# Substitutions in a minibinder against a Bdellovibrionales SIS domain protein

The binder covers a largely helical surface of an SIS domain-containing protein from unclassified Bdellovibrionales. Hydrophobic side chains run along its middle, bordered by charged residues, a tyrosine-bearing loop and the target's N-terminus. The 79-residue minibinder lays four strands across this surface.

Target sequence: MENIKPETLNKAFNVIETAINSGGRVLIAGNGGSASIADHASCDWSKGTMSKKYKPLPVISLASNVSLMTAIANDFGYDEIFSTQLRILGKGGDVLILISSSGNSPNVLKAAHEARSIGIKTVGLSGFAGGKLMELVDAPVHVEYSNYGVAEDAHQILLHVFSQVLAARRDK

Starting binder: GFNKILGRTFSSERVGNRFTATATAIFEDVKDGKTSILTPTPTLTAEIVPDDDDDDDVILWSFTLSEKLTDDDDADVNN

Folding the sequences together gives this model.
């Protein structure tokens, strides 16, 4: 049985909420099943959380523009697909959520480094043994479980509940 | 060993200021010629607790990842 400390979750949520409340956007990135999670979260967090009192949450998936991703991969390398997008559209004050079950995906790690240089706060969601990602991000969230599908399920419920709590607090 | 996915569920609910989401995967695990059923289940609960002192609300987080293992060999115990 794996437990995540409440303060770990609170730190990740606070990093995200602080960025949003200060006018920043939420950027989300991941590979494979985690790319699907990022894309779903961009829909779930924006349209799914719309409120009569507040504008939708400002969320962008870095895993959804296939043309841009493939152009970057072809010209600069697959390791650069997220960090290059941060250079193009990222701003200090944004928050970046990075999803990597291994915690060692090179393009995710490079995005974490690029976010730091721009002044973008980072939340990392990992599985397995956590990987290097857990050492790089401002708010590491490690789901210690050695199965990709289960780690991804955990990441998806984390993002879903975060979006619901963000929406509920904005409706007050 | 080998894990074969038999099923998956995802559920979420809200009761007042309490939010819960659960995902269950059902695996068939074969080890040493024995078959067992494994159900890893991550669950996240968040509760928004109002603060009467006019401060921001607090959020009570609870995350667990449980798993149950049911051994098929034990199922034929006619005891």
């Amino acid at each position: 049985m794996e437990n995540i400390k409440p303060e770990t979750l609170n730190k990740a949520f606070n990093v995200i909420e602080t960025a949003i409340n200060s006018g920043g956007r939420v950027l989300i990135a991941g590979n494979g099943g985690s790319a699907s999670i990022a894309d779903h979260a961009s829909c779930d967090w924006s349209k799914g959380t719309m409120s009569k009192k507040y504008k939708p949450l400002p969320v962008i998936s870095l895993a959804s523009n296939v043309s841009l991703m493939t152009a970057i991969a072809n010209d600069f390398g697959y390791d650069e697909i997220f960090s290059t997008q941060l250079r193009i559209l990222g701003k200090g004050g944004d928050v970046l959520i990075l999803i990597s079950s291994s915690g060692n995906s090179p393009n995710v790690l490079k995005a974490a480094h690029e976010a730091r240089s721009i002044g973008i706060k980072t939340v990392g969601l990992s599985g397995f043994a956590g990987g290097k990602l857990m050492e790089l991000v401002d708010a590491p969230v490690h789901v210690e479980y050695s199965n990709y599908g289960v780690a991804e399920d955990a990441h998806q419920i984390l993002l879903h509940v975060f979006s619901q709590v963000l929406a509920a607090r904005r409706d007050k | 060993g080998f894990n074969k996915i038999l099923g998956r569920t995802f559920s979420s609910e809200r009761v007042g200021n309490r939010f819960t989401a659960t995902a269950t995967a059902i695996f068939e695990d074969v080890k040493d010629g024995k078959t067992s059923i494994l159900t890893p289940t991550p669950t996240l609960t968040a509760e928004i607790v109002p603060d009467d002192d006019d401060d921001d609300d607090v959020i009570l987080w609870s995350f667990t990842l449980s798993e149950k293992l049911t051994d098929d060999d034990d199922a034929d115990v006619n005891n």

All structures and binding effects here are computed, and none has been tested by experiment. Each step modifies the baseline, the best design so far. Residues belong to the binder unless marked as the target's.

## Step 1: Leu38Ile, Pro42Met, Ile48Glu, Phe63Asp

Predicted affinity is lower than for the starting design, which remains the baseline. Phe63 packs against target Ile4 and Ala154, whereas Asp63 gains backbone hydrogen bonds but leaves the alanine and brings its negative charge near target Glu2. That may outweigh the new salt bridges from Glu48 to target Arg169 and Lys172.

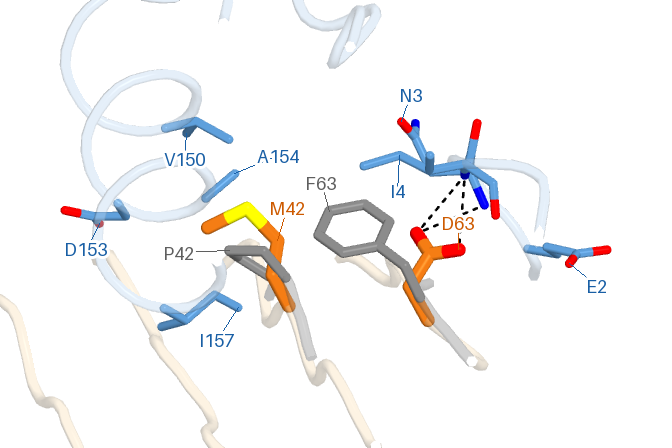
Phe63Asp and Pro42Met near target Glu2, Ile4 and Ala154, with old side chains gray, new ones orange and target residues blue. In every panel, a dashed line is a polar contact in that particular model; the text goes by what most predictions agree on, which may be fewer bonds.

## Step 2: Ile48Gln, Ile59Glu

This pair is expected to hurt badly. Both isoleucines cover target Val165, and Ile59 also reaches target Phe13. Polar replacements probably suit this hydrophobic patch poorly, although the variant cannot be placed reliably.

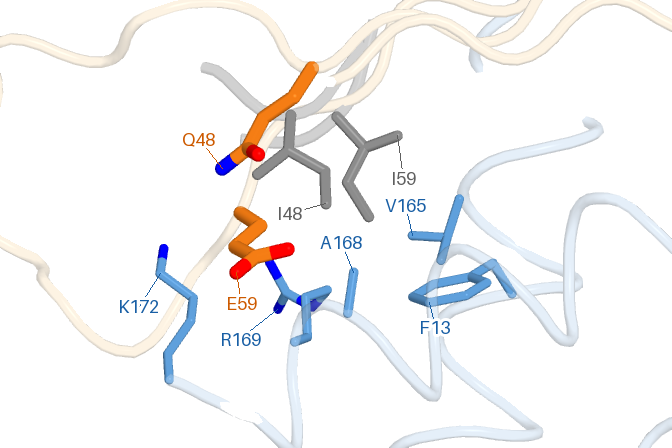
Ile59Glu and Ile48Gln, overlaid on the earlier pose, near target Phe13, Val165 and Arg169.

## Step 3: Phe10Gln, Arg14Trp, Trp61Gln, Leu65Tyr

The variant is expected to be a much weaker binder. Trp61 nestles among target Pro6, Leu9, Asn10, Phe13 and Phe162, while Gln61 only grazes the proline. Gln10 gives up packing against target Ile157 and His160. New contacts from Trp14 and Tyr65 apparently cannot replace those two aromatic groups.

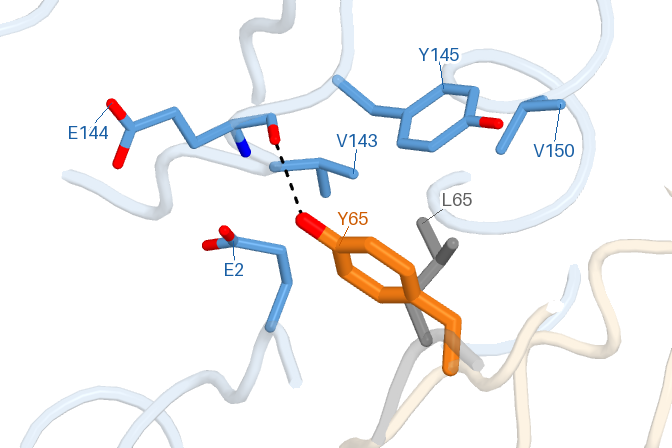
Leu65Tyr near target Glu2, Val143 and Glu144.

## Step 4: Arg8Ile, Phe10Tyr, Leu38Met, Ile59Pro

Predicted affinity is far lower, and no dependable binding arrangement emerges. Isoleucine cannot keep Arg8's salt bridge to target Asp153, and proline may distort the fourth strand, but the cause remains uncertain.

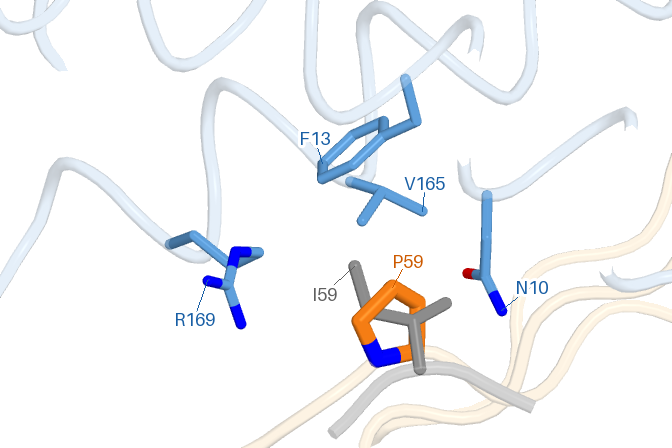
Ile59Pro near target Phe13, Val165 and Arg169.

## Step 5: Phe27Leu, Pro42Gln

Together these are expected to help, and both enter the baseline. Gln42 keeps proline's contact with target Ala154 and adds a hydrogen bond to the backbone of target Val150. Position 27 shifts from that valine to target Asn147, which also gains a hydrogen bond from Phe2's backbone. Either substitution could be responsible.

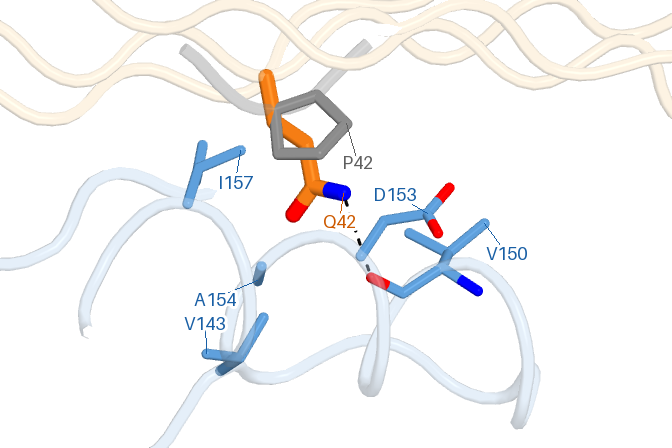
Pro42Gln near target Val150, Ala154 and Ile157.

## Step 6: Ile5Val, Phe19Trp, Leu27Tyr, Glu67Ile

The set is predicted to be harmless but offers no gain, so it is not kept. Trp19 retains contact with target Gln164 and Val165 and reaches target Ala168. Tyr27 gains a hydrogen bond to target Asp153 while Ile67 loses one to target Tyr145, so the effects may cancel.

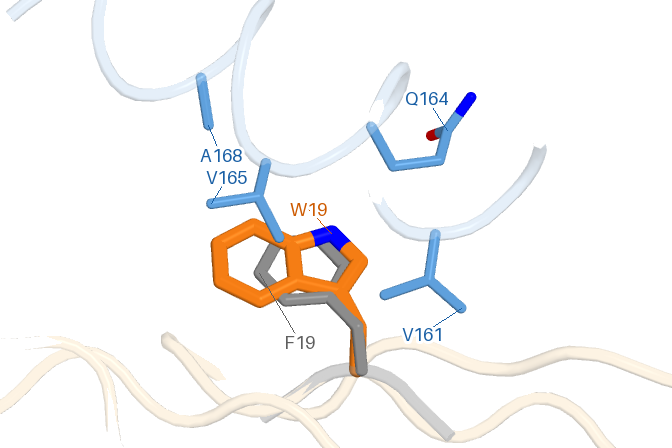
Phe19Trp near target Gln164, Val165 and Ala168.

## Step 7: Phe19Leu, Ala21Leu, Leu38Gln, Ser66Ala

A weaker binder is expected. Leu21 extends beyond target Ile157 to target His160 and Val161, but Leu19 loses target Val165. Extra bulk at position 21 seems a poor exchange for the neighbouring ring.

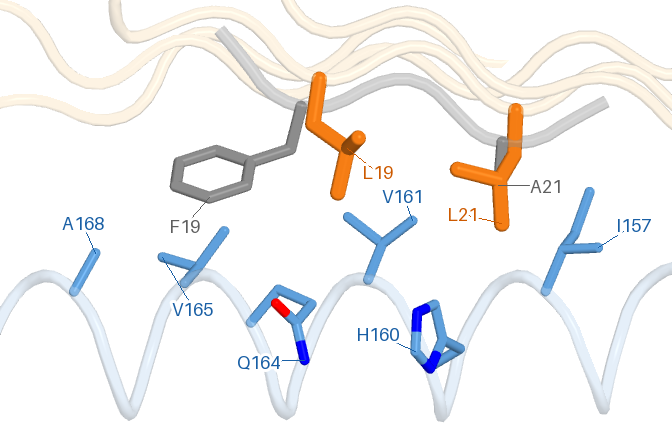
Phe19Leu and Ala21Leu near target Ile157, His160 and Val165.

## Step 8: Thr64Tyr, Leu65Trp

Predicted affinity is about the same, and the baseline stands. Trp65 moves a backbone hydrogen bond from target Glu2 to target Met1 and picks up the packing against target Asn3 that position 64 loses. Contacts are mostly redistributed.

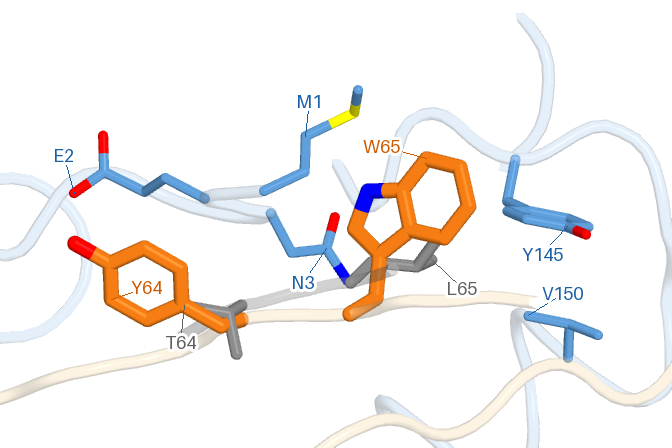
Leu65Trp and Thr64Tyr near target Met1, Asn3 and Tyr145.

## Step 9: Phe2Gly, Ala46Pro

These substitutions are predicted to be harmful. Pro46 sits more snugly than alanine against target Val161 and Val165, but Gly2 loses the backbone hydrogen bond to target Asn147. A looser loop, or proline's missing amide hydrogen within a strand, could explain the cost.

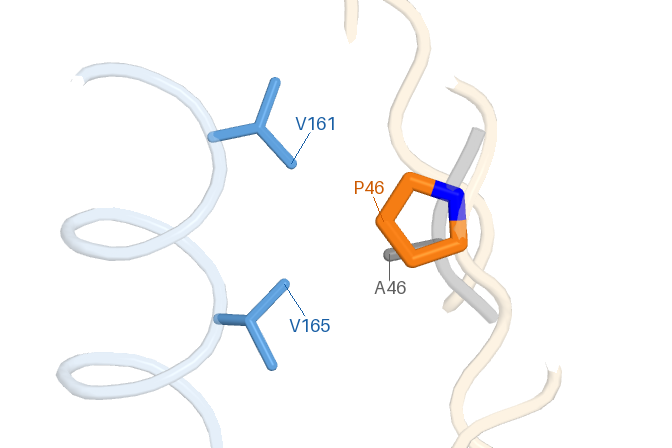
Ala46Pro near target Val161 and Val165.

## Step 10: Phe19His, Ala23Asp, Leu27Phe, Leu65Ala

Here predicted affinity is much lower. Ala23 rests against target Asp153, so aspartate brings two negative charges together and probably causes repulsion. Ala65 also loses packing with target Tyr145, while His19 keeps phenylalanine's partners with a more polar ring.

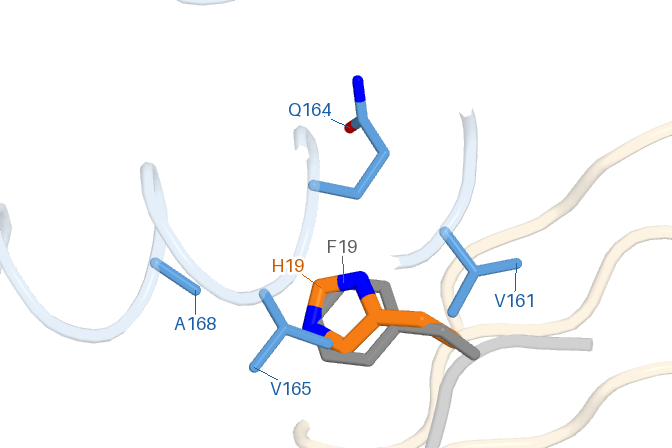
Phe19His near target Gln164 and Val165.

## Step 11: Phe19Val, Ala21Leu

The pair is expected to hurt. As in step 7, a smaller residue at position 19 loses target Val165 while Leu21 gains contacts. The repeat argues against this exchange without separating lost packing from possible crowding.

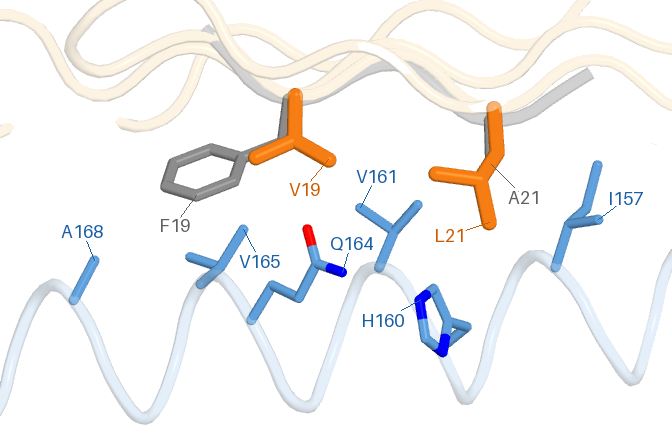
Ala21Leu and Phe19Val near target Ile157, Val161 and Val165.

## Step 12: Ala25Leu, Pro40Val, Leu44Ile, Leu65Ile

This variant is expected to be a stronger binder and becomes the baseline. Leu25 covers target Gly149 and Val150, where alanine made little contact. Val40 stays against that valine, and Ile44 keeps target Ile157, Leu158 and Val161. Ile65 loses its backbone pairing with target Glu2, while Phe63 gains one with target Ile4. Fuller packing and three strand-favoring, beta-branched residues may both contribute.

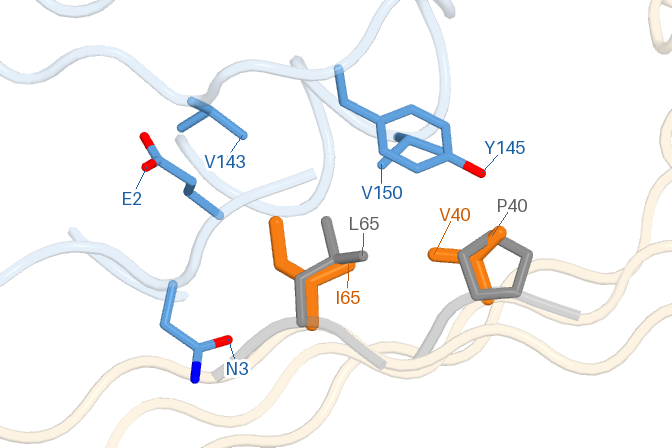
Leu65Ile and Pro40Val near target Asn3, Tyr145 and Val150.

## Step 13: Ala23Trp, Ile48Asp, Asp57Tyr, Glu67Leu

The combination is predicted to be very harmful. Asp48 trades packing against target Val165 for salt bridges, while Tyr57 loses the bridge to target Lys172. Trp23 hydrogen-bonds to target Asp153, but its bulk may disturb the sheet's fit, since Arg8 and Ser12 each lose a hydrogen bond.

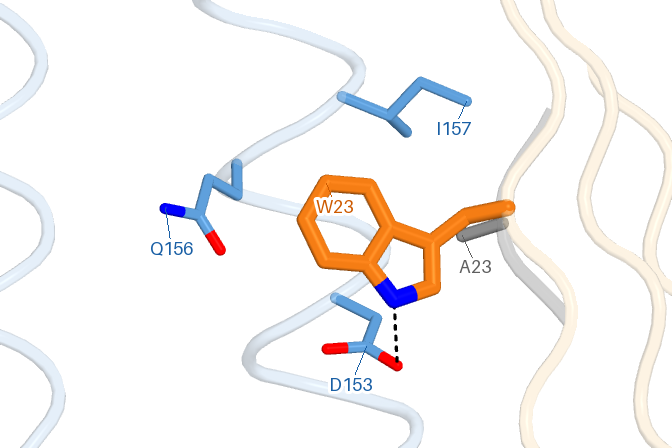
Ala23Trp near target Asp153, Gln156 and Ile157.

## Step 14: Arg8Lys, Phe10Val, Leu38Phe, Glu67Leu

Predicted affinity falls below the baseline's. Lys8 preserves the salt bridge to target Asp153, but Val10 hardly reaches target Ile157 and loses target His160. Leu67 cannot hydrogen-bond to target Tyr145. The missing ring at position 10 is one plausible cause.

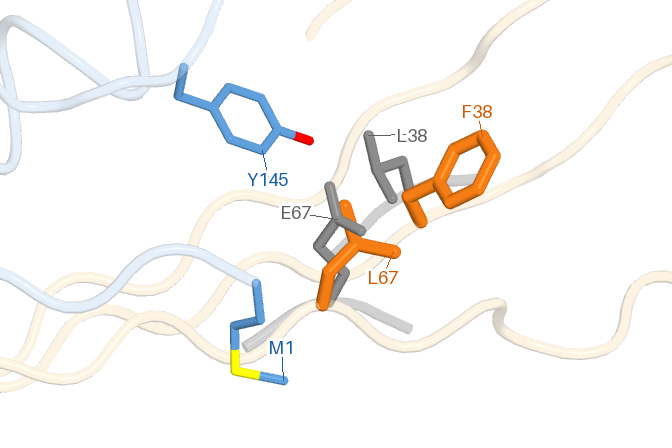
Glu67Leu and Leu38Phe with target Met1 and Tyr145.

## Step 15: Glu28Lys, Gln42Ser, Asp71Thr, Asp73Ala

Little change in binding is expected, and the set is not adopted. Positions 28, 71 and 73 make no lasting target contact. Ser42 loses the hydrogen bond to target Val150, suggesting that this bond is not essential here.

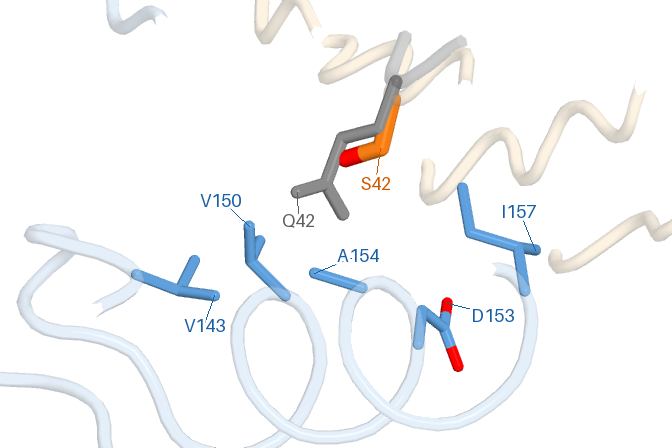
Gln42Ser near target Val150, Ala154 and Ile157.

## Step 16: Arg8Ser, Ser62Glu

This pair is predicted to be harmless, though no improvement on the baseline. Position 62 only brushes target Leu9 either way. Ser8 gives up both the salt bridge to target Asp153 and a hydrogen bond to target Gly149, so these appear dispensable.

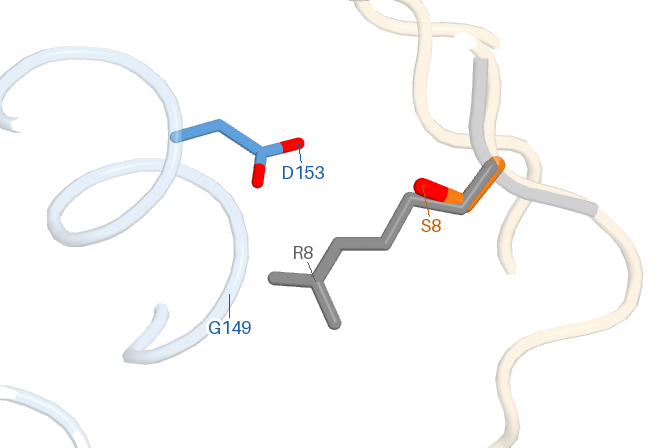
Arg8Ser near target Gly149 and Asp153.

## Step 17: Leu25Gln, Glu67Met

The result is expected to be a weaker binder. Gln25 adds hydrogen bonds to target Gly149 and Asp153, but Met67 loses one to target Tyr145, and Phe63 loses its backbone pairing. The new bonds may not repay the cost of stripping water from glutamine.

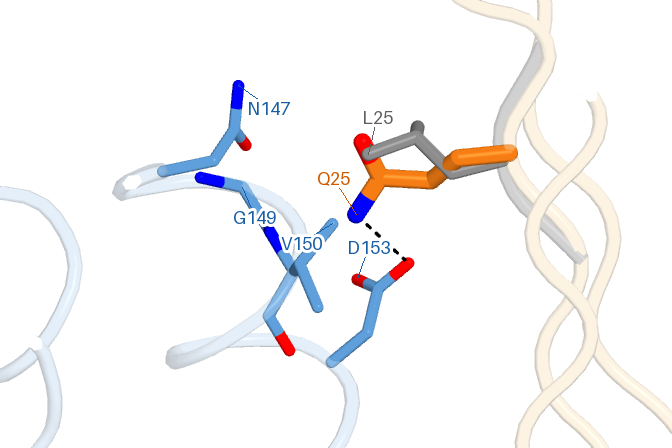
Leu25Gln near target Gly149, Val150 and Asp153.

## The resulting design

The best design comes from step 12 and carries Ala25Leu, Phe27Leu, Pro40Val, Pro42Gln, Leu44Ile and Leu65Ile. Its predicted affinity is far higher than at the start, and its interface is modelled with confidence.

Final binder: GFNKILGRTFSSERVGNRFTATATLILEDVKDGKTSILTVTQTITAEIVPDDDDDDDVILWSFTISEKLTDDDDADVNN

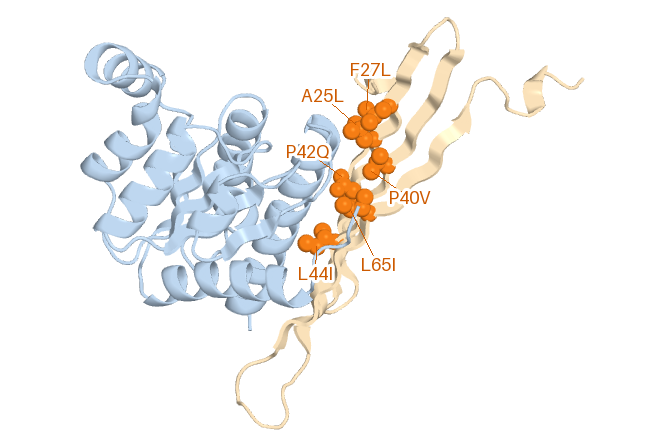
The final complex, with the target pale blue, the binder pale orange and substituted side chains as orange spheres.

## What this target wants

The predictions favor a hydrophobic sheet face, although every step combines substitutions, so individual roles are inferred. Aromatic residues suit position 10 against target Ile157, position 19 against target Val165, position 61 beside target Phe13 and position 63 beside target Ile4. Aliphatic residues suit positions 25 and 40 around target Val150, position 44 over target Leu158, positions 48 and 59 around target Val165, and position 65 against target Tyr145. Alanine is favored at 21 and 23, while the polar contacts at 8 and 42 appear negotiable.

The predictions disfavor acidic residues beside target Glu2 or Asp153, proline at strand positions 46 and 59, and trading hydrophobic packing for extra salt bridges or hydrogen bonds.